# A minibinder against an Asticcacaulis MarR-type protein

The binder covers a largely helical surface of an HTH marR-type domain-containing protein from Asticcacaulis, spanning the target's N-terminal helix, its C-terminal helices and a short loop from the middle of the chain. The binder itself has 78 residues and three helices. All structures and binding effects here are computed estimates that only experiments could confirm.

Target sequence: MHDPVEIAARFQNIATRLLRQARVLDEGSSITSAQYSTLSTLFSHPGLPLTELAAFEMVSHPTMSRTVSALIKQGLIVSAKDSQDRRAVRLSLSEAGKVAYQQVYAKRLAIIGAVLKRLKPETVADLLDNFEQLMGKPDS

Starting binder sequence: DEFSEEDRILENQLTSSFERMLERIRENSEEFGDSDSSAFESVLSSISNFFDEIEDAIDNAEDPEDSLGYLALLRVIL

Co-folded model of the target and the binder:
Amino acid sequence: MHDPVEIAARFQNIATRLLRQARVLDEGSSITSAQYSTLSTLFSHPGLPLTELAAFEMVSHPTMSRTVSALIKQGLIVSAKDSQDRRAVRLSLSEAGKVAYQQVYAKRLAIIGAVLKRLKPETVADLLDNFEQLMGKPDS
Amino acid sequence: DEFSEEDRILENQLTSSFERMLERIRENSEEFGDSDSSAFESVLSSISNFFDEIEDAIDNAEDPEDSLGYLALLRVIL
């Protein structure tokens, strides 16, 4: 019988260990994992103001501002002033930003495929079945 | 320390998303009439088995790309 509190603690430990091991790849990558996450969010939600983007990413405003500034400098994000909110800018991907996101997305899918092959097939199947059964929104 | 502020932020994002997912799974199991929590326990068991394999891979990993793959997988699930 599994304790959900212990399961959550195991996840936190796993996430910490994975992030430490994966840092080597970020040093060689054109964009960081945090930058990729930001591009992914803006791909799905173009035109977000910085405040909402920070909330989506669950980071502070200063942290989000630094990430966005780096991505604007790289030409991957564009900003436009919101005439209705004088201090707000709306953020979206440039064409180069869409291309960069899709290239990393494709690479991530290939890497996910590689690690899925290392897992026992029943582990993957059981996890997906349970997720679909209990994670989806209820169909009325 | 080699664990940056950005890594701590990403860890918090992942952990918070996972905790919310577990709560949603628990709520959905109750809504679907899981009176003895057997469906919820089946999910926790599946997650535990999944974590067993990831932990084994982490313990034996020599290639950081494998860790990036597991991170990418977790982010897709969450």

Each round applies several swaps to the working design, the best so far, and is compared with it. Swaps always name binder residues.

## Round 1: L14F/E53D

Binder L14 rests on target F11, while E53 lies against target L119, K120 and T123, hydrogen-bonding to T123 and the K120 backbone.

The variant scores below the working design and is dropped. F14 adds contact with target A15, but D53 loses target T123. Aspartate may be too short here, though the bulkier F14 could also contribute.

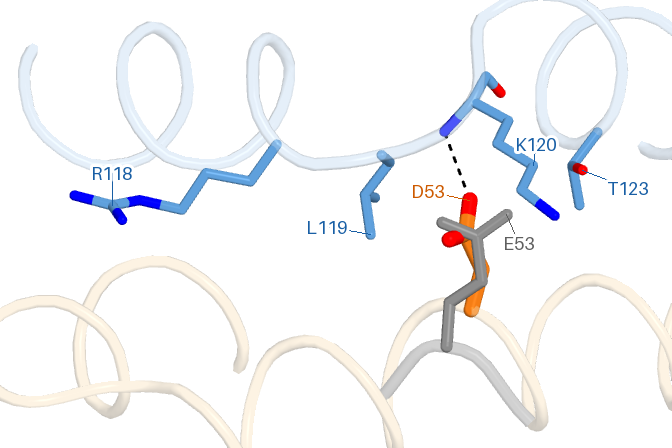
E53D beside target R118, L119, K120 and T123, with the old side chain gray, the new one orange and target residues blue. The close-ups each come from a single predicted structure, whose polar contacts are dashed; the description keeps to bonds found in a majority of the models.

## Round 2: A39V/L74D

Binder A39 grazes target L134, and L74 sits against target F11.

Predicted binding weakens sharply, and the pair is discarded. No reliable binding arrangement emerges, so new contacts cannot be read. A carboxylate beside a hydrophobic ring is the likelier cause, since burying charge is costly.

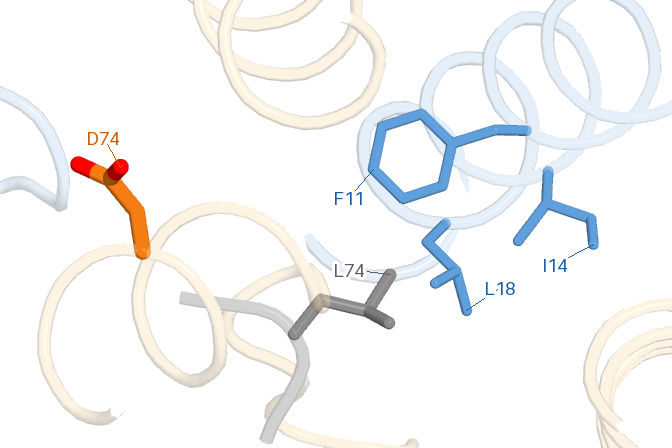
L74D overlaid on the working design's pose, with target F11, I14 and L18.

## Round 3: S16F/R24E

Binder S16 has no consistent target partner, and R24 only brushes target M135.

The variant scores about level with the working design, which stays. F16 reaches target M58 and E24 settles against target M135, but these contacts apparently add little.

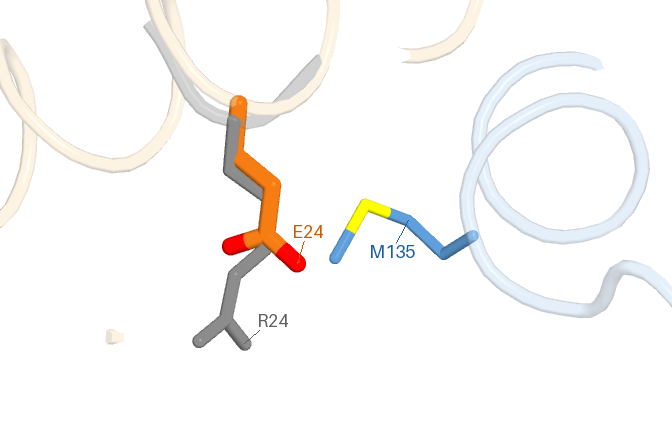
R24E next to target M135.

## Round 4: F3W/I58E

Binder F3 covers target T16, L19 and R20. I58 lies on target R17 and L18, and its backbone hydrogen-bonds to target Q21.

The pair is predicted to weaken binding and is set aside. W3 loses target T16. E58 forms a salt bridge with target R17 but gives up L18 and Q21, suggesting that the ion pair may not repay the lost packing.

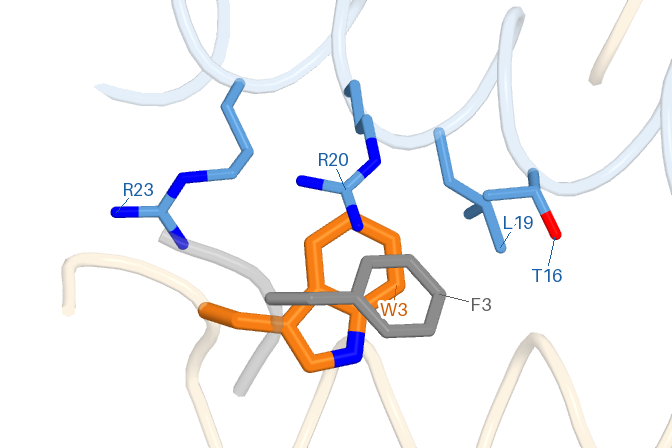
F3W with target T16, L19, R20 and R23.

## Round 5: F3Q/E31D/I54F/R75V

Binder F3 again starts on target T16, L19 and R20. E31 has no regular partner, I54 skims target I14 and L18, and R75 skims target S37.

This set scores far below the working design and is dropped. The model cannot place it with confidence. Losing the ring at position 3 or crowding position 54 could be responsible, but the swaps cannot be separated.

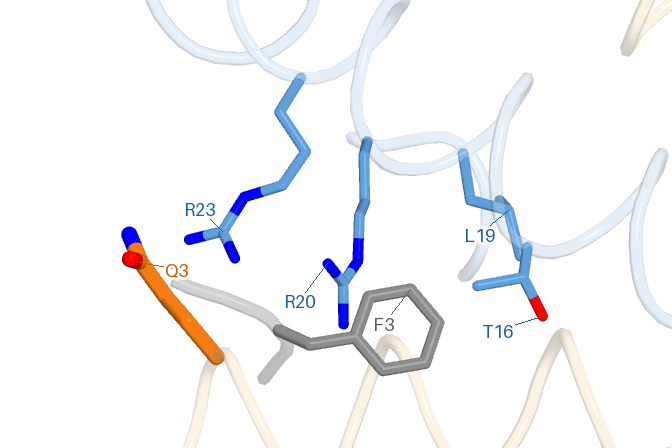
F3Q superimposed on the working design's pose, near target T16, L19, R20 and R23.

## Round 6: S4P/E41I

Binder S4 lightly touches target R23. E41 meets target M1 and H2 and hydrogen-bonds to the H2 backbone.

Predicted binding is essentially unchanged, so neither swap is kept. P4 leans on target R23, while I41 has no lasting contact. The hold on the target's N-terminus seems dispensable, unless other contacts compensate.

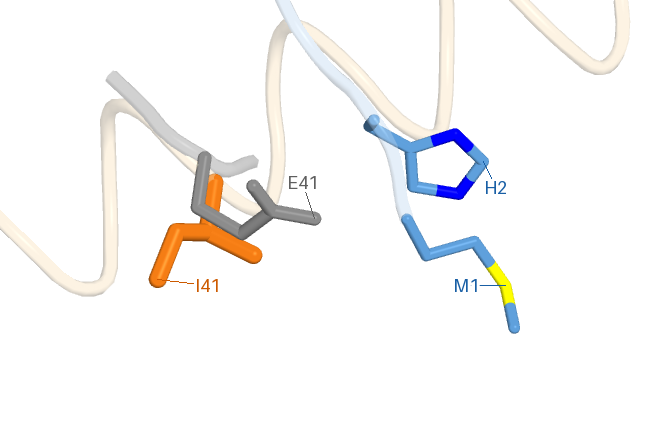
E41I beside target M1 and H2.

## Round 7: F18L/A39G

Binder F18 spans target I7, A8 and F11, and A39 is at the edge of target L134.

The result scores below the working design and is not adopted. L18 loses target I7, and G39 has no stable contact. Leucine probably fills the space less fully, and glycine may also loosen the binder's second helix.

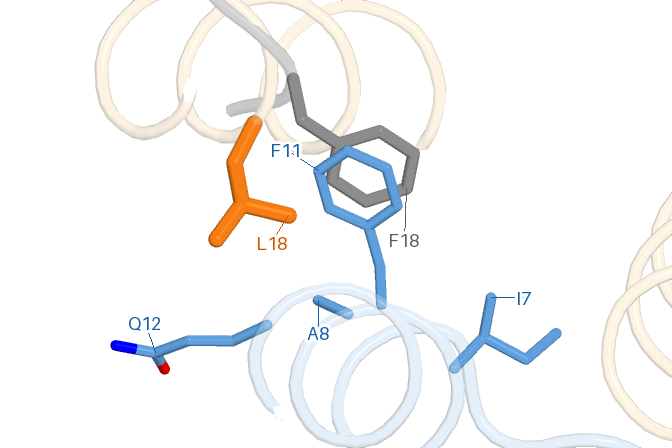
F18L with target I7, A8, F11 and Q12.

## Round 8: D7F/S48E/F51Y/R75G

Binder D7 forms a salt bridge with target R23, and S48 touches target H2 and hydrogen-bonds to R10. F51 nestles among target I7, R10, F11 and I14, while R75 grazes target S37.

These swaps are predicted to weaken binding greatly and are discarded. The complex is too uncertain to show contacts. A tyrosine hydroxyl may suit the mostly nonpolar site poorly, though the other swaps could matter as much.

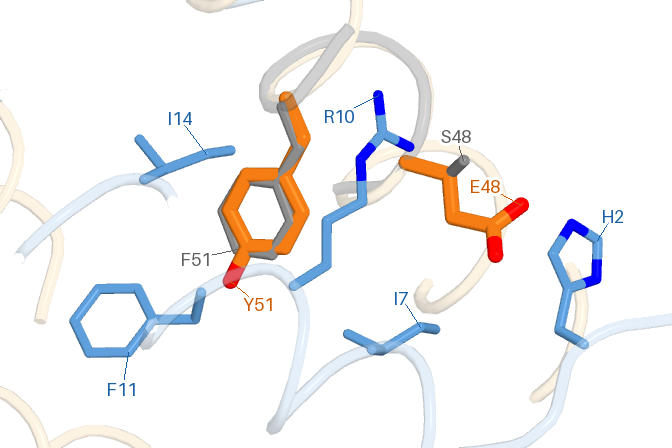
F51Y and S48E with target H2, I7, R10, F11 and I14.

## Round 9: E11R/S17K/M21L/A72F

Binder E11 hydrogen-bonds to target T16 and touches L19, and S17 has no steady partner. M21 lies on target F131 and M135, and A72 on target I112.

The variant scores above the working design and replaces it. F72 spreads across target R108, I111 and I112, and K17 reaches target E57 and M58. R11 makes only glancing contacts, L21 keeps just target M135, and binder D7 loses its salt bridge. Greater hydrophobic burial by F72 and a positive charge near target E57 are plausible contributors, though neither is isolated.

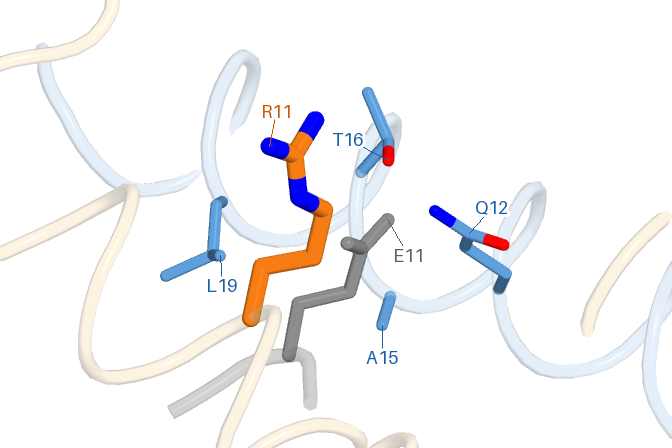
E11R with target Q12, A15, T16 and L19.

## Round 10: K17Y/E41D

Binder K17 runs along target E57 and M58, while E41 touches target M1 and hydrogen-bonds to H2.

The pair scores about the same and is not carried forward. Y17 retains only target M58, and D41 keeps target M1 and the bond to the H2 backbone. This suggests that lysine's charge is not essential at position 17.

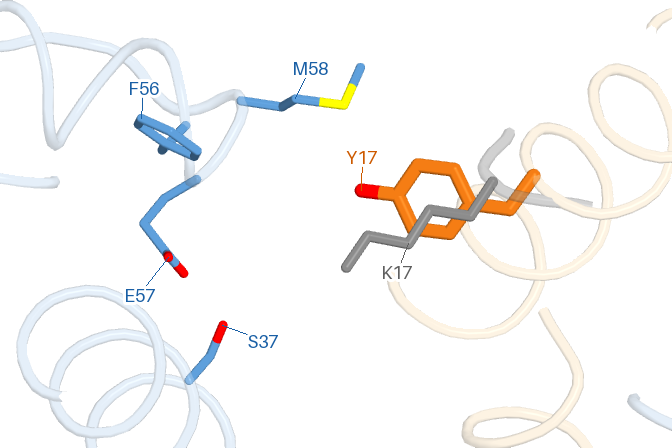
K17Y near target S37, F56, E57 and M58.

## Round 11: L14M/I25L

In the working design, binder L14 contacts target F11 and I25 contacts target M135.

The swaps are predicted to strengthen binding, and both join the working design. M14 stays on target F11, while L25 covers target L134 as well as M135. Elsewhere, binder R11 gains a hydrogen bond to target T16. Both swaps preserve hydrophobic character, so a better fit of shape is the likely explanation.

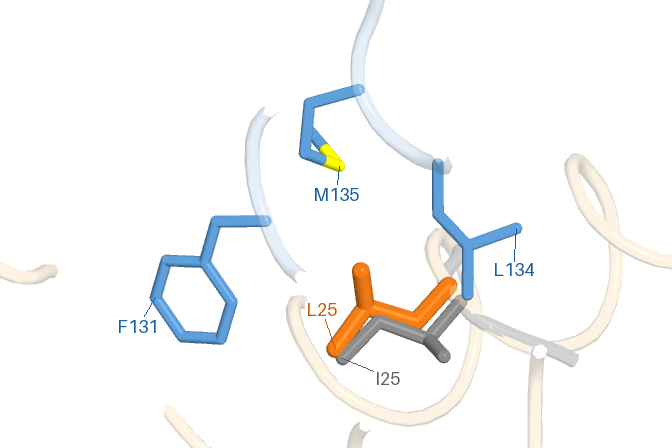
I25L with target F131, L134 and M135.

## Round 12: N49P/F50H/Y70N/L74K

Binder N49 brushes target T123, and F50 rests on target L119, T123 and L127. Y70 lies across target L18, V115 and L119, and L74 meets target F11 and L18.

The set falls far below the working design and is dropped. No dependable complex is modelled. Polar replacements probably disrupt the hydrophobic face, and proline may distort the second helix. As in round 2, a charge at position 74 accompanies a large predicted loss.

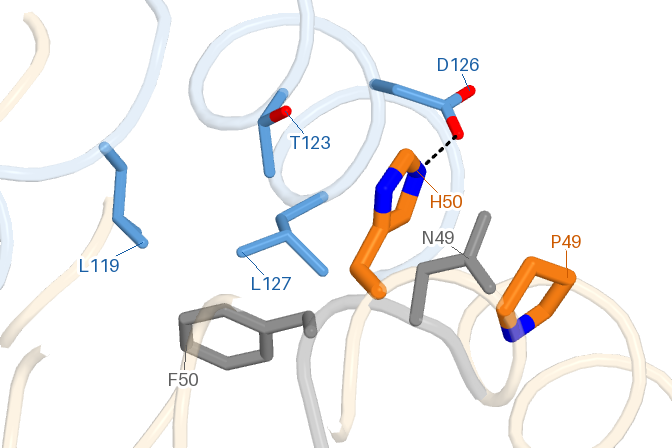
F50H and N49P with target L119, T123, D126 and L127.

## Round 13: T15R/E41Q

Binder T15 touches target Q12, and E41 touches target M1.

Predicted binding hardly moves, and the working design stands. R15 extends to target A8, and Q41 adds contact and a backbone hydrogen bond with target H2. Binder R11 loses its bond to target T16, so gains and losses may cancel.

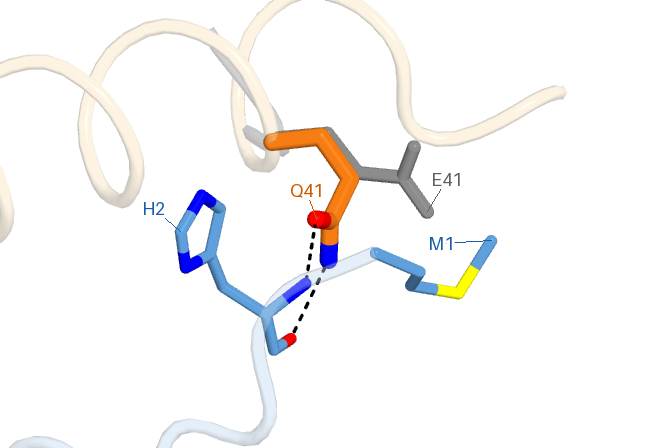
E41Q alongside target M1 and H2.

## Round 14: R20F/L78V

Binder R20 lies against target M58, and the terminal L78 against target F11.

This variant scores above the working design, and both swaps are kept. F20 and V78 have the same partners as before, so the contacts do not explain the gain. An aromatic ring may simply suit methionine better than a charged side chain does.

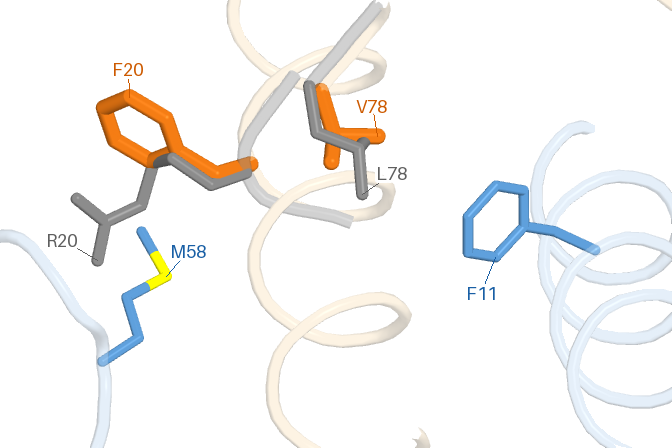
R20F and L78V with target F11 and M58.

## Round 15: F3M/F18L/P64E/L71Y

Binder F3 covers target T16, L19 and R20, and F18 covers target I7, A8 and F11. P64 grazes target L25, while L71 sits on target L18 and L19.

Together the swaps are predicted to weaken binding, and none is kept. M3 retains only target T16, and L18 only target F11. Y71 trades target L18 for A22, and E64 remains marginal. Reduced packing along the target's first helix is the likely cost, echoing round 7.

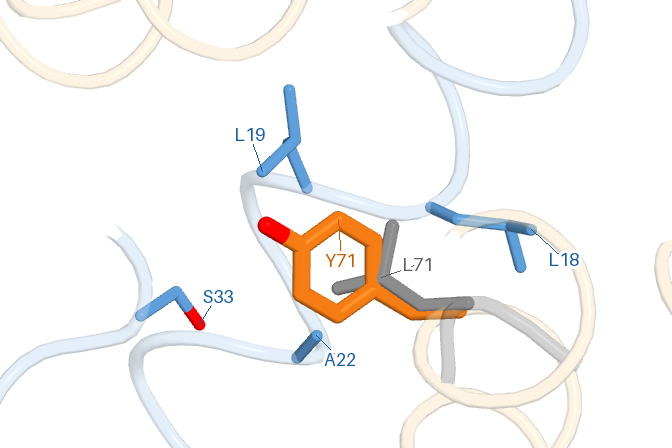
L71Y with target L18, L19, A22 and S33.

## Round 16: A39M/E41Q

Binder A39 skims target N130, Q133 and L134, while E41 contacts target M1 and hydrogen-bonds to the H2 backbone.

The pair scores on a par with the working design and is left out. M39 lies against target Q133 and L134, and Q41 keeps the backbone bond. These contacts are probably too peripheral to matter much.

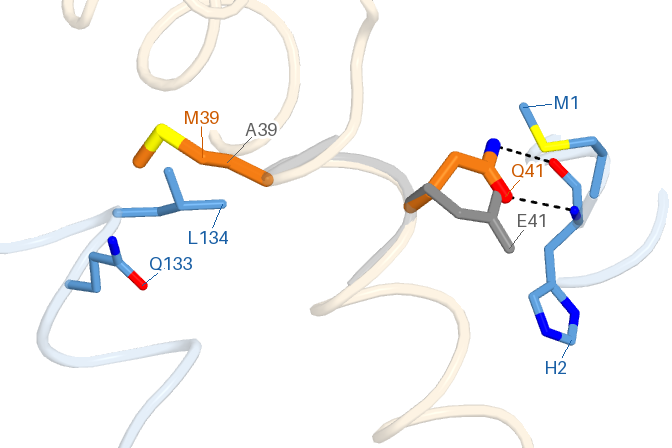
E41Q and A39M with target M1, H2, Q133 and L134.

## The resulting design

The overall best is the round 14 design, carrying E11R/L14M/S17K/R20F/M21L/I25L/A72F/L78V. It scores far above the starting binder, and its interface is modelled with confidence.

Final binder sequence: DEFSEEDRILRNQMTSKFEFLLERLRENSEEFGDSDSSAFESVLSSISNFFDEIEDAIDNAEDPEDSLGYLFLLRVIV

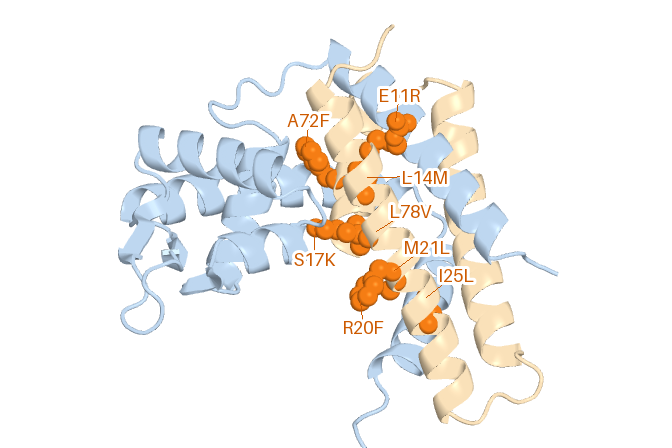
The whole final complex, with the target pale blue, the binder pale orange and side chains that differ from the start as orange spheres.

## What this target wants

The predictions favor broad hydrophobic coverage of the target's first helix, especially I7, F11, I14, L18 and L19. Binder F3, F18, F51, I58, L71 and L74 supply much of it, with flexible M14 and small V78 also meeting target F11. On the target's C-terminal helices, the preferred design places aromatics at binder positions 50, 70 and 72 and leucine at 25. Binder F20 covers target M58.

Polar contacts border this core. Binder D52 and E55 pair with target R10, D59 with target R17, and D63 and D66 with target R118, although no round tests these. Binder E53 reaches target T123, which aspartate does not. Binder positions 16, 24 and 41 appear tolerant, and extra contacts there bring no clear predicted gain.

Because swaps always came in groups, individual effects remain inferences. The predictions argue against charge at binder positions 58 and 74, replacing F3, shrinking F18, adding polar groups at positions 50, 51 and 70, and putting proline or glycine inside the helices.